# Reworking a Nanobody Interface, One Candidate at a Time

The target is a DUF3037 domain-containing protein from Beggiatoa, possibly shown here as a single domain, and the binder is a nanobody.

Target sequence: MKKIVCQYAVVRFMPMIETEEFINIGVILLAPQQRFFGFKLVTKRVGRIRHMFGKKVRDTYRFARKAILEKELSGFKEILQKYWQENCSDIKASDFAKRQFSEFIRPRETMIRFSESKVILSEDEEKALNEIFQFYVERELK

Starting nanobody sequence: QVQLVESGGGLVQVGGSLRLSCVVSGSDFSKLLVGWYRQAPGKRREMVADITKYGIPNYAGSVKGRFTISRDNAKKTSYLQMNNVKPEDTGVYYCRLNTLDGYWGQGTQVTVSS

Predicted starting complex, target first:
């Protein structure tokens, strides 16, 4: 079977912790067997955020996405790539990546939250990332 | 049916060079990470190098700077260029496709002589 094991989490924006209301804004995906980590975040179609939480919260999301979230995700990706380049042990490289992914998505008291980790099988980790993003983030679009 | 066939092994003197090849059939080779592993007598199989579908290589510390992994997706082939070989490089070399089930070749023997 030519399937790749992918582990993913949905990125959630929860601007009001006391109500626990959130919107799915992205997906992160790890395919350790392919030494791959990737992510997608909503960038243009933020109307759901404005509709649900108002214009100020949408603007806060746009700022937080660019200034903080994208940098954190890119930094995490670089940490994994550096580890993979320095450590060629298949078992240890996979275990390290899985532990780092679990730590990265751990619950925290911030506006950006993650779902629990989920596992799927795919033939293409980039295709999987796009399909999961469409399903959780953009499926309502007409 | 996925098959991996290694070739290019043999006897090489310390400091010499060999080029190993792994031809893959029955898979979407261009979409998969391919790796090279080796096993010396009495030791566990260890990873030597691998290369992503984008051509990004990774090496074990013991071979970094001496070995070079490459791939030719058109020929469904991965190469391991072994330079400046040492006695500790002796062993059976296997290629592998990193999938859920994992696929291994039969291996090719490399023996480094003094």
């Amino acid at each position: 079977m030519k399937k790749i094991v992918c582990q993913y989490a949905v990125v959630r924006f929860m601007p009001m912790i006391e109500t626990e209301e959130f919107i799915n804004i992205g997906v992160i995906l790890l395919a350790p067997q392919q030494r791959f980590f990737g992510f997608k975040l909503v960038t243009k179609r933020v109307g759901r955020i404005r509709h649900m939480f108002g214009k100020k919260v949408r603007d806060t999301y746009r700022f937080a996405r660019k200034a903080i979230l994208e940098k954190e995700l890119s930094g995490f990706k670089e940490i994994l790539q550096k580890y993979w380049q320095e450590n060629c042990s298949d078992i240890k490289a996979s275990d390290f990546a899985k532990r780092q992914f679990s730590e990265f998505i751990r619950p925290r008291e911030t506006m950006i939250r993650f779902s629990e980790s989920k596992v799927i099988l795919s033939e293409d980790e980039e295709k999987a990332l796009n399909e999961i993003f469409q399903f959780y983030v953009e499926r309502e679009l007409k | 049916q996925v098959q991996l066939v290694e070739s290019g092994g043999g006897l090489v003197q310390v400091g010499g060079s060999l080029r190993l090849s792994c031809v893959v059939s029955g898979s979407d080779f261009s979409k998969l990470l391919v790796g090279w592993y080796r096993q010396a007598p009495g030791k566990r199989r260890e990873m030597v190098a691998d290369i992503t579908k984008y051509g990004i290589p990774n090496y074990a510390g013991s071979v970094k700077g001496r070995f070079t992994i490459s791939r030719d997706n058109a020929k469904k082939t991965s190469y391991l260029q072994m330079n400046n070989v040492k006695p500790e490089d002796t062993g059976v070399y296997y290629c592998r496709l990193n999938t859920l089930d994992g696929y291994w070749g039969q291996g090719t023997q490399v023996t480094v002589s003094s």

The structures and the direction of every binding change below come from computation and have not been confirmed by measurement; residues are numbered sequentially along each chain shown.

## 1. Positions 58 and 100

What happens with serine in place of the binder's Asn58, in CDR2, and threonine in place of its Leu100, in CDR3?

Prediction: predicted affinity is plainly higher, and this candidate becomes the incumbent. Asn58 rests against target Arg35 and Gln85 and bonds to the backbone of Gln85; Ser58 instead hydrogen-bonds to the backbone of target Trp84. Leu100 touches target Lys3, Val5 and Leu121, while Thr100 concentrates on Lys3, adding a side-chain hydrogen bond to its backbone and keeping the existing backbone pairing. Perhaps the polar threonine suits the neighborhood of a lysine better, but the two substitutions arrive together and neither can claim the gain.

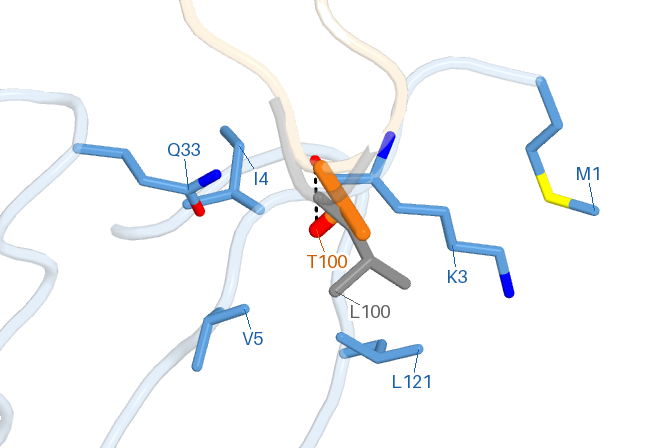
Threonine in place of the binder's Leu100, with the old side chain in gray, the new one in orange and target residues including Lys3, Val5 and Leu121 in blue. Throughout, dashed lines are the polar contacts of just the one model drawn; the text counts only contacts that most of the models share.

## 2. Positions 33 and 59

Can the binder take arginine in place of Leu33, in CDR1, together with tryptophan in place of Tyr59, at the end of CDR2?

Prediction: the pair is strongly harmful, and the incumbent stays. Leu33 lies against target Gln34 and Arg35, and its backbone hydrogen-bonds to Gln34. Tyr59 only grazes target Gln85 and Cys88. With both substitutions, the model finds no arrangement it trusts, so there are no new contacts to read. A likely contributor is the placing of a charged side chain where a greasy one sat, close to a target arginine of the same charge, though the larger aromatic ring at 59 may also matter.

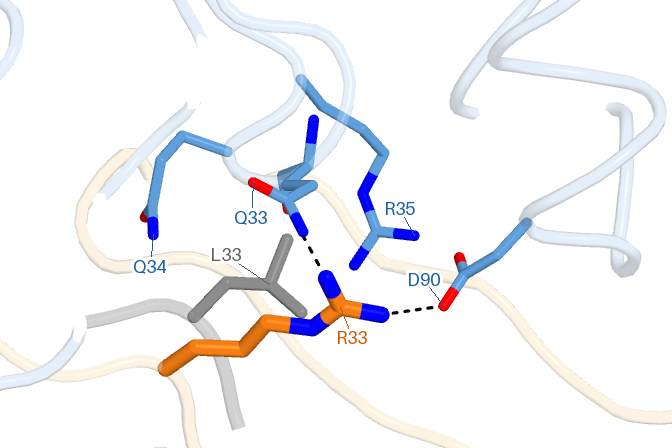
Arginine in place of the binder's Leu33, shown with target residues Gln34, Arg35 and Asp90.

## 3. Position 54

What does histidine in place of the binder's Tyr54, in CDR2, do by itself?

Prediction: computed binding goes up plainly, and the histidine is carried forward in the new incumbent. Tyr54 both hydrogen-bonds to target Glu126 and rests against it; His54 keeps the hydrogen bond but loses the broader contact. Elsewhere, the binder's Thr99 now rests against target Lys3, and its Asp101 forms a salt bridge with that same lysine. Since this is a single substitution, the gain belongs to it. A smaller, still polar ring seems sufficient beside the acidic Glu126, but why the distant contacts improve is not evident from the model.

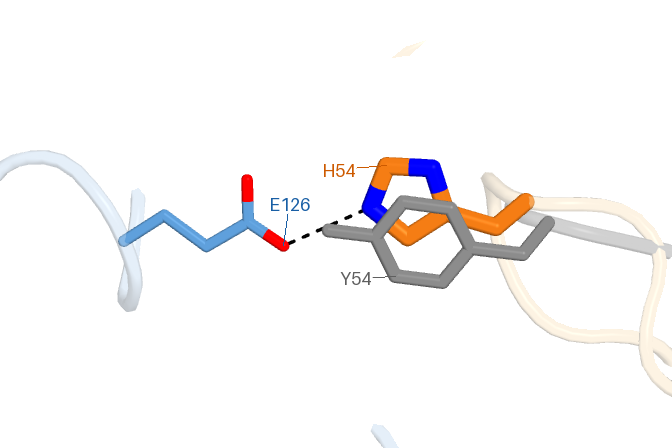
Histidine in place of the binder's Tyr54, shown with target residue Glu126.

## 4. Positions 99 and 100

Within CDR3, what follows from proline in place of Thr99 and leucine in place of Thr100?

Prediction: a large predicted loss, so the incumbent is unchanged. In the incumbent, Thr99 rests against target Lys3, and Thr100 holds the same lysine through backbone pairing and a side-chain hydrogen bond. The candidate yields no dependable placement. Proline is rigid and lacks the usual backbone hydrogen, so it may disturb a loop that relies on backbone bonding; leucine also removes a polar group. The trial cannot separate the two effects.

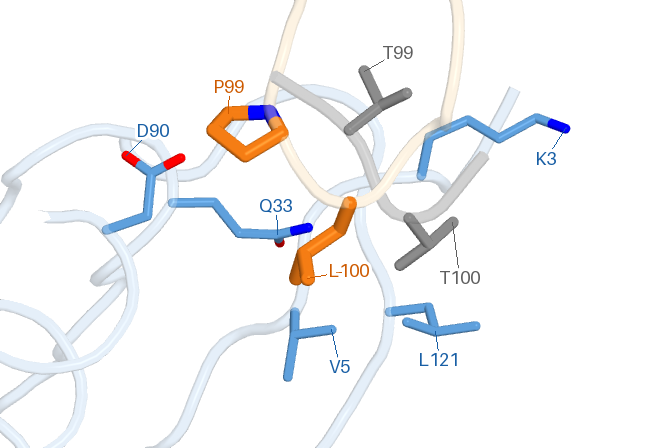
Proline in place of the binder's Thr99 and leucine in place of its Thr100, laid onto the earlier design's pose beside target residues Lys3, Gln33 and Leu121.

## 5. Position 52

How does the complex respond to leucine in place of the binder's Thr52, in CDR2?

Prediction: the substitution is predicted to destabilize the complex severely, and the incumbent remains in place. Thr52 makes only light contact with target Gln34 and Arg35, so the incumbent's contacts give little warning of such a large effect. The candidate has no trustworthy pose to compare. One inference is that a greasy side chain is a poor replacement for a polar one next to a glutamine and an arginine. The lesson is that few direct contacts do not make a position free to change.

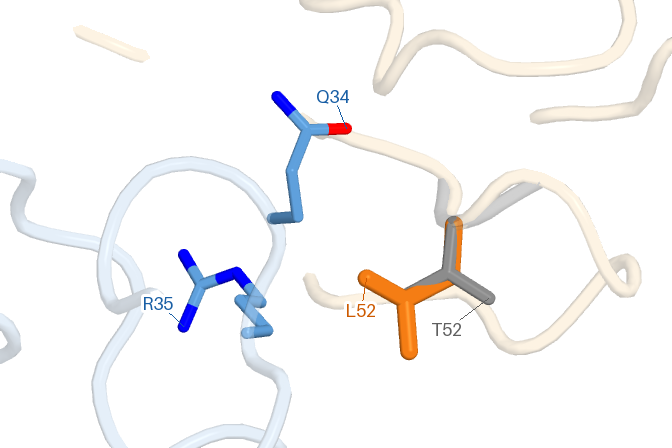
Leucine in place of the binder's Thr52, laid onto the earlier design's pose near target residues Gln34 and Arg35.

## 6. Positions 32, 58, 96 and 100

Four substitutions come together: glutamine in place of the binder's Leu32 (CDR1), tyrosine in place of Ser58 (CDR2), and threonine in place of Arg96 and valine in place of Thr100 (both CDR3). Where does that leave binding?

Prediction: far lower computed binding, with the incumbent retained. Tyr58 does gain contacts, resting against target Arg35, Trp84 and Gln85 and hydrogen-bonding to Gln81. Against that, Thr96 loses the salt bridge that Arg96 makes with target Asp90, and Gln32 swaps contact with target Ile4 for contact with Lys2. Val100 keeps the backbone pairing with Lys3 but not the side-chain hydrogen bond. Losing a charge pair is a plausible cost, yet four changes at once leave the blame shared.

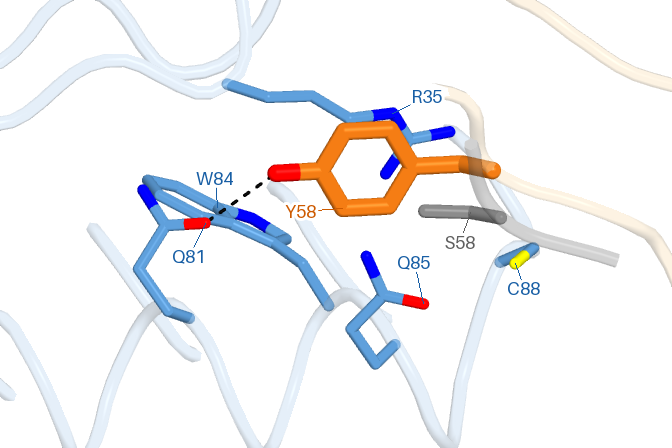
Tyrosine in place of the binder's Ser58, shown with target residues Arg35, Gln81, Trp84 and Gln85.

## 7. Positions 32, 53, 99 and 100

Would the binder accept threonine in place of Leu32 (CDR1), asparagine in place of Lys53 (CDR2), tryptophan in place of Thr99 and glutamate in place of Thr100 (both CDR3)?

Prediction: no; predicted affinity is far lower and the incumbent stands. Lys53 forms salt bridges with target Asp124, Glu125 and Glu126, an acidic cluster that a neutral asparagine cannot pair with by charge. Leu32 touches target Ile4, while Thr99 and Thr100 both work on Lys3. The candidate's interface is not confidently modelled, so the fate of each contact is unknown. Loss of the lysine's charge is one reasonable suspect among four.

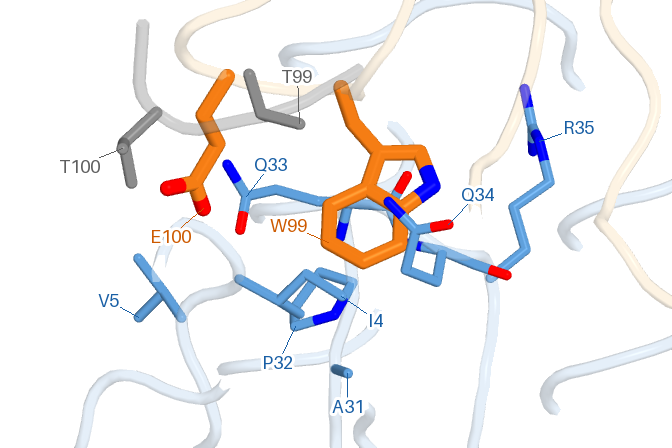
Tryptophan in place of the binder's Thr99 and glutamate in place of its Thr100, laid onto the earlier design's pose near target residues Val5, Gln33 and Gln34.

## 8. Positions 32, 50, 58 and 103

What is the combined effect of tyrosine in place of the binder's Leu32 (CDR1), glutamate in place of Asp50 and histidine in place of Ser58 (both CDR2), and tryptophan in place of Tyr103 (CDR3)?

Prediction: the set is predicted to be helpful, by a plain margin, and all four substitutions enter the incumbent. Tyr32 reaches target Lys3 as well as Ile4. Glu50 keeps the salt bridge with target Arg35 and adds contact with Cys88, whereas Asp50 sat close to target Asp90, which carries the same charge. His58 rests against Arg35, Trp84 and Gln85. Trp103 makes no steady contact with the target. The binder's Lys31 also gains a salt bridge with Glu123, although Lys53 gives up its bond to Glu126. Broader contact from the two new rings at 32 and 58 may help, but no single change earns the credit.

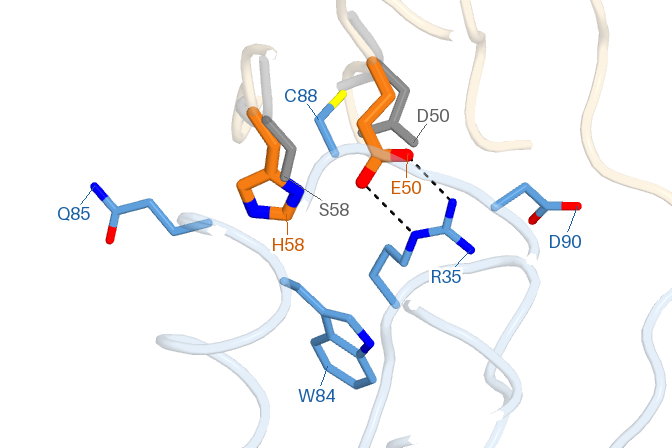
Histidine in place of the binder's Ser58 and glutamate in place of its Asp50, shown with target residues Arg35, Trp84, Gln85 and Asp90.

## 9. Positions 32 and 33

In CDR1, can tryptophan in place of Tyr32 and aspartate in place of Leu33 work as a pair?

Prediction: a large predicted loss; the incumbent keeps its place. Tyr32 lies against target Lys3 and Ile4, and Leu33 against Gln34 and Arg35. The candidate's pose is too uncertain to interpret. Aspartate could in principle attract Arg35, so charge pairing alone does not predict success here. As in the earlier arginine trial, a charged side chain replaces a greasy one at 33, which may be the shared difficulty, though each time a second substitution is present.

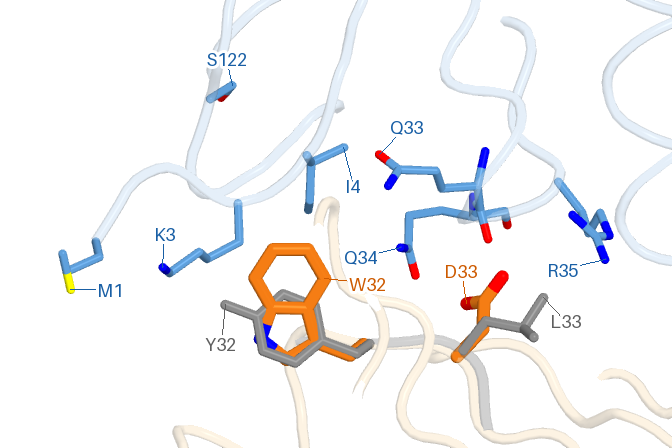
Tryptophan in place of the binder's Tyr32 and aspartate in place of its Leu33, laid onto the earlier design's pose near target residues Lys3, Ile4, Gln34 and Arg35.

## 10. Position 58

What if glutamate alone takes the place of the binder's His58, in CDR2?

Prediction: computed binding goes down sharply, and the incumbent is kept. His58 rests against target Arg35, Trp84 and Gln85, and the model offers no reliable replacement for those contacts. As the only change, glutamate is responsible for the loss. The contacts do not explain it: a negative charge near Arg35 might have been expected to help.

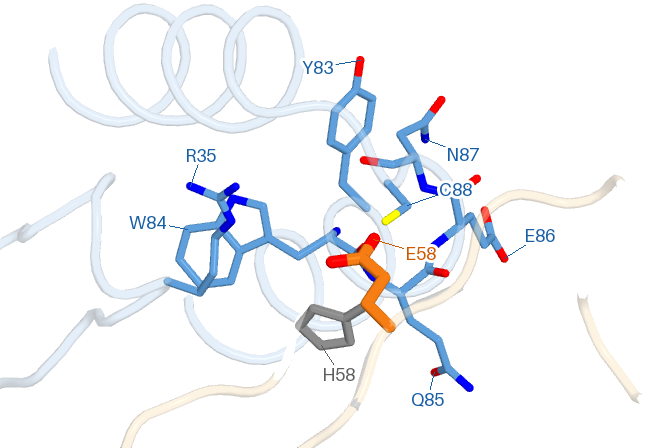
Glutamate in place of the binder's His58, laid onto the earlier design's pose near target residues Arg35, Trp84 and Gln85.

## 11. Position 100

Does phenylalanine in place of the binder's Thr100, in CDR3, improve the fit?

Prediction: it is strongly harmful, and the incumbent is not replaced. Here the interface can still be modelled. Phe100 keeps the backbone pairing with target Lys3, but its side chain leaves that lysine and rests against Val5 and Leu121. Greasy contact is gained, yet predicted affinity falls far. The inference is that a bulky aromatic ring costs more here than those two contacts return.

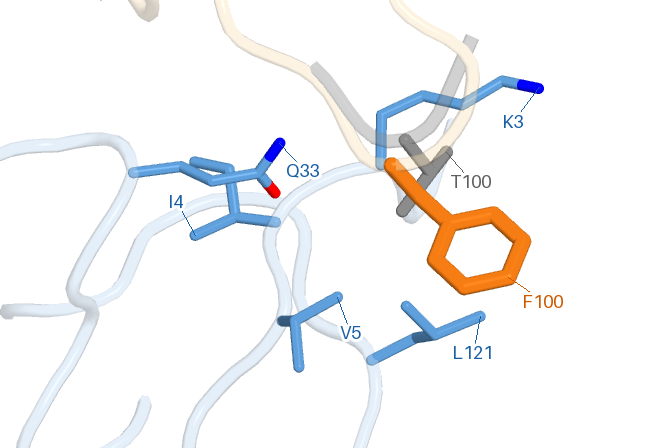
Phenylalanine in place of the binder's Thr100, shown with target residues Lys3, Val5 and Leu121.

## 12. Positions 58 and 101

How does the binder fare with glycine in place of His58 (CDR2) and asparagine in place of Asp101 (CDR3)?

Prediction: predicted affinity is far lower, leaving the incumbent as it was. Gly58 has no side chain and merely brushes target Gln85 and Cys88. Asn101 is neutral and loses the salt bridge that Asp101 makes with target Lys3. Some contacts appear, including a backbone hydrogen bond from the binder's Gly102 to target Lys2, but Tyr32 and Thr99 both withdraw from Lys3. Losing a ring and a charge together offers a reasonable explanation, without showing which matters more.

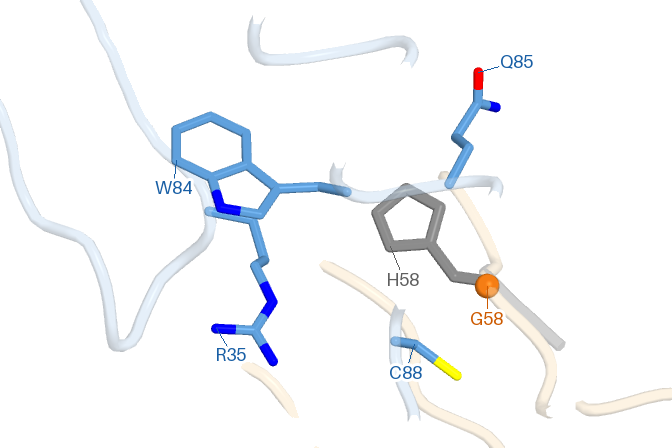
Glycine in place of the binder's His58, shown with target residues Arg35, Trp84, Gln85 and Cys88.

## 13. Positions 52 and 99

Can two threonines go greasy at once, with valine in place of the binder's Thr52 (CDR2) and isoleucine in place of its Thr99 (CDR3)?

Prediction: the pair is predicted to destabilize the complex badly, so the incumbent holds. Thr52 lightly touches target Gln34 and Arg35; Thr99 rests against Lys3, with a backbone hydrogen bond to Gln33. No pose for the candidate inspires confidence. Valine is close to threonine in size but lacks its hydroxyl, so lost polarity may count at 52, in keeping with the earlier leucine trial. The change at 99 clouds that reading.

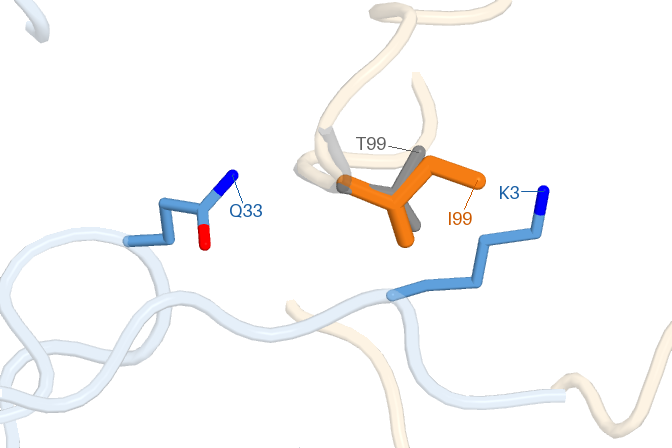
Isoleucine in place of the binder's Thr99, laid onto the earlier design's pose near target residues Lys3 and Gln33.

## 14. Positions 50, 59, 99 and 101

What comes of leucine in place of Glu50 and histidine in place of Tyr59 (around CDR2), with aspartate in place of Thr99 and glutamate in place of Asp101 (CDR3)?

Prediction: a large predicted loss, and no change of incumbent. Glu50 forms a salt bridge with target Arg35, which an uncharged leucine cannot do. Asp101 pairs with target Lys3; glutamate keeps the charge but is longer. The candidate's own contacts cannot be read with confidence. The missing charge at 50 is a plausible part of the problem, but the other three substitutions remain possible causes.

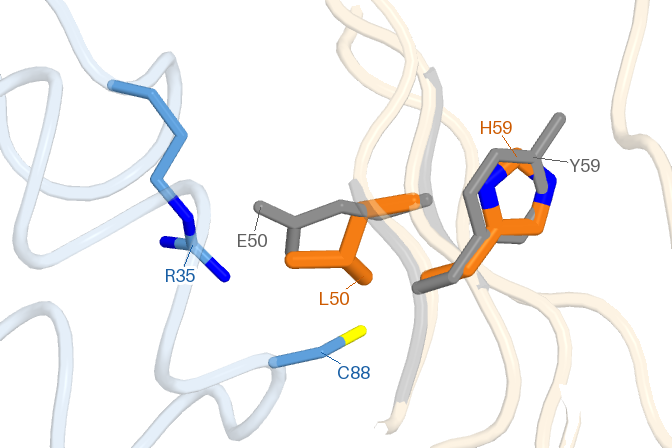
Leucine in place of the binder's Glu50 and histidine in place of its Tyr59, laid onto the earlier design's pose near target residues Arg35 and Cys88.

## 15. Positions 32 and 100

What if lysine replaces the binder's Tyr32 (CDR1) while valine goes in place of Thr100 (CDR3)?

Prediction: this combination is strongly harmful, and the incumbent survives it. Tyr32 and Thr100 both rest against target Lys3, and Thr100 also pairs with it through the backbone. With no confident placement, it is unclear what remains. Lysine at 32 would put a positive charge near a target residue of like charge, a probable disadvantage. Whether valine adds to the damage cannot be told from this candidate.

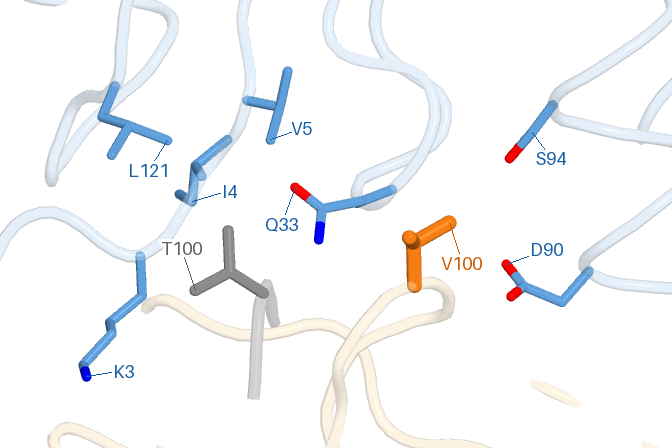
Valine in place of the binder's Thr100, laid onto the earlier design's pose near target residues Lys3, Val5 and Leu121.

## 16. Positions 58, 59, 100 and 101

Could tyrosine in place of His58, phenylalanine in place of Tyr59, asparagine in place of Thr100 and serine in place of Asp101 serve the binder together?

Prediction: computed binding drops by a large amount; the incumbent goes on unchanged. Tyr58 matches the histidine's contacts and adds target Cys88, and Lys53 regains its salt bridge with Glu126. On the other side of the ledger, Ser101 loses the salt bridge with target Lys3, Asn100 keeps only its backbone pairing there, and Tyr32 also moves off that lysine. Weaker engagement of Lys3 is the likeliest reading, though the four effects are not separated.

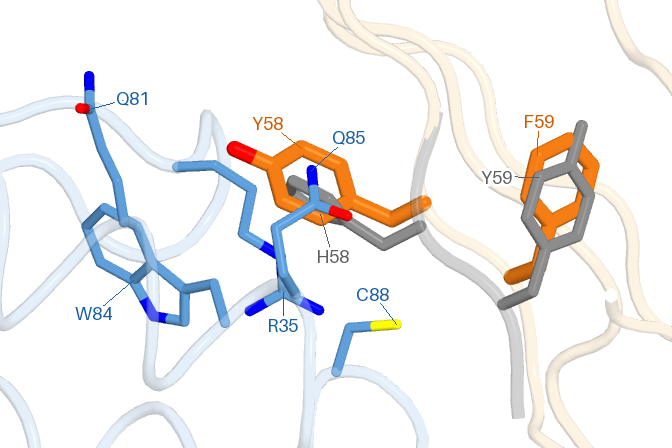
Tyrosine in place of the binder's His58 and phenylalanine in place of its Tyr59, shown with target residues Arg35, Gln81, Trp84 and Cys88.

## 17. Position 32

What does lysine in place of the binder's Tyr32, in CDR1, do on its own?

Prediction: predicted affinity is far lower, and the incumbent stays put. Tyr32 rests against target Lys3 and Ile4, and the model gives no reliable pose once lysine takes over. Here the loss belongs to one substitution. Exchanging an aromatic ring for a positive charge beside Lys3 suggests repulsion as the reason. It also means the earlier pairing with valine at 100 says little about the valine.

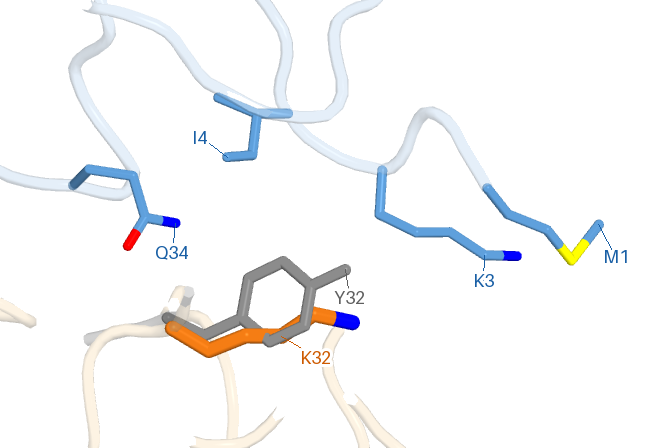
Lysine in place of the binder's Tyr32, laid onto the earlier design's pose near target residues Lys3, Ile4 and Gln34.

## 18. Position 31

Is arginine in place of the binder's Lys31, in CDR1, an even exchange?

Prediction: the substitution is predicted to be harmless, with binding about the same, so the incumbent is retained. Lys31 forms a salt bridge with target Glu123; Arg31 instead hydrogen-bonds to that residue's backbone, and the binder's Lys53 regains a salt bridge with Glu126. The positive charge is preserved beside an acidic patch, which may be why little changes.

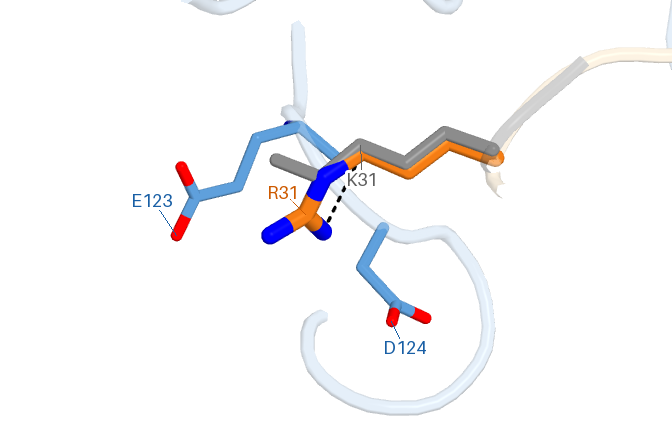
Arginine in place of the binder's Lys31, shown with target residues Glu123 and Asp124.

## The final design

The best design is the incumbent set in trial 8, with its predicted affinity far higher than the start's. It carries Tyr32, Glu50, His54, His58, Thr100 and Trp103.

Final nanobody sequence: QVQLVESGGGLVQVGGSLRLSCVVSGSDFSKYLVGWYRQAPGKRREMVAEITKHGIPHYAGSVKGRFTISRDNAKKTSYLQMNNVKPEDTGVYYCRLNTTDGWWGQGTQVTVSS

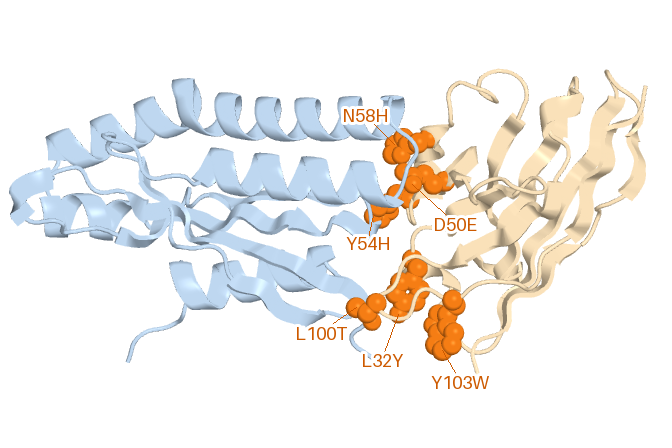
The whole final complex, with the target in pale blue, the binder in pale orange and the side chains that differ from the start as orange spheres.

## What this target wants from a binder

The predictions favor a binder that matches charge in several places. Near target Glu123 to Glu126, they favor positive side chains at 31 and 53; lysine and arginine are interchangeable at 31, while the case for Lys53 rests on its contacts and one mixed trial. His54 beside Glu126 is better supported, having improved on tyrosine alone. Arg96 facing Asp90, Glu50 facing Arg35 and Asp101 facing Lys3 all look worth keeping, but every trial that removed one of these changed something else too.

Around Lys3, an aromatic tyrosine at 32 and a small, polar threonine at 100 belong to the best design. Lysine at 32 and phenylalanine at 100 are the clear things to avoid, each strongly harmful alone. Thr99 also sits here, and no replacement tried there succeeds, though none was tested alone.

At 58, histidine rests well against Arg35, Trp84 and Gln85, and glutamate is a poor choice even by itself. Tyrosine makes similar contacts but appears only in losing combinations. Leu33 is best left greasy, again with the caution that its replacements had company. Thr52 deserves protection despite its slight contact, since leucine alone is predicted to be very damaging.

The broader lesson is to judge a contact by its partner. New greasy contacts do not rescue phenylalanine at 100, and extra contacts at 58 do not rescue the mixed candidates. The predictions favor keeping the charge pairs and the hold on Lys3, then changing one position at a time so that the cause of any shift stays visible.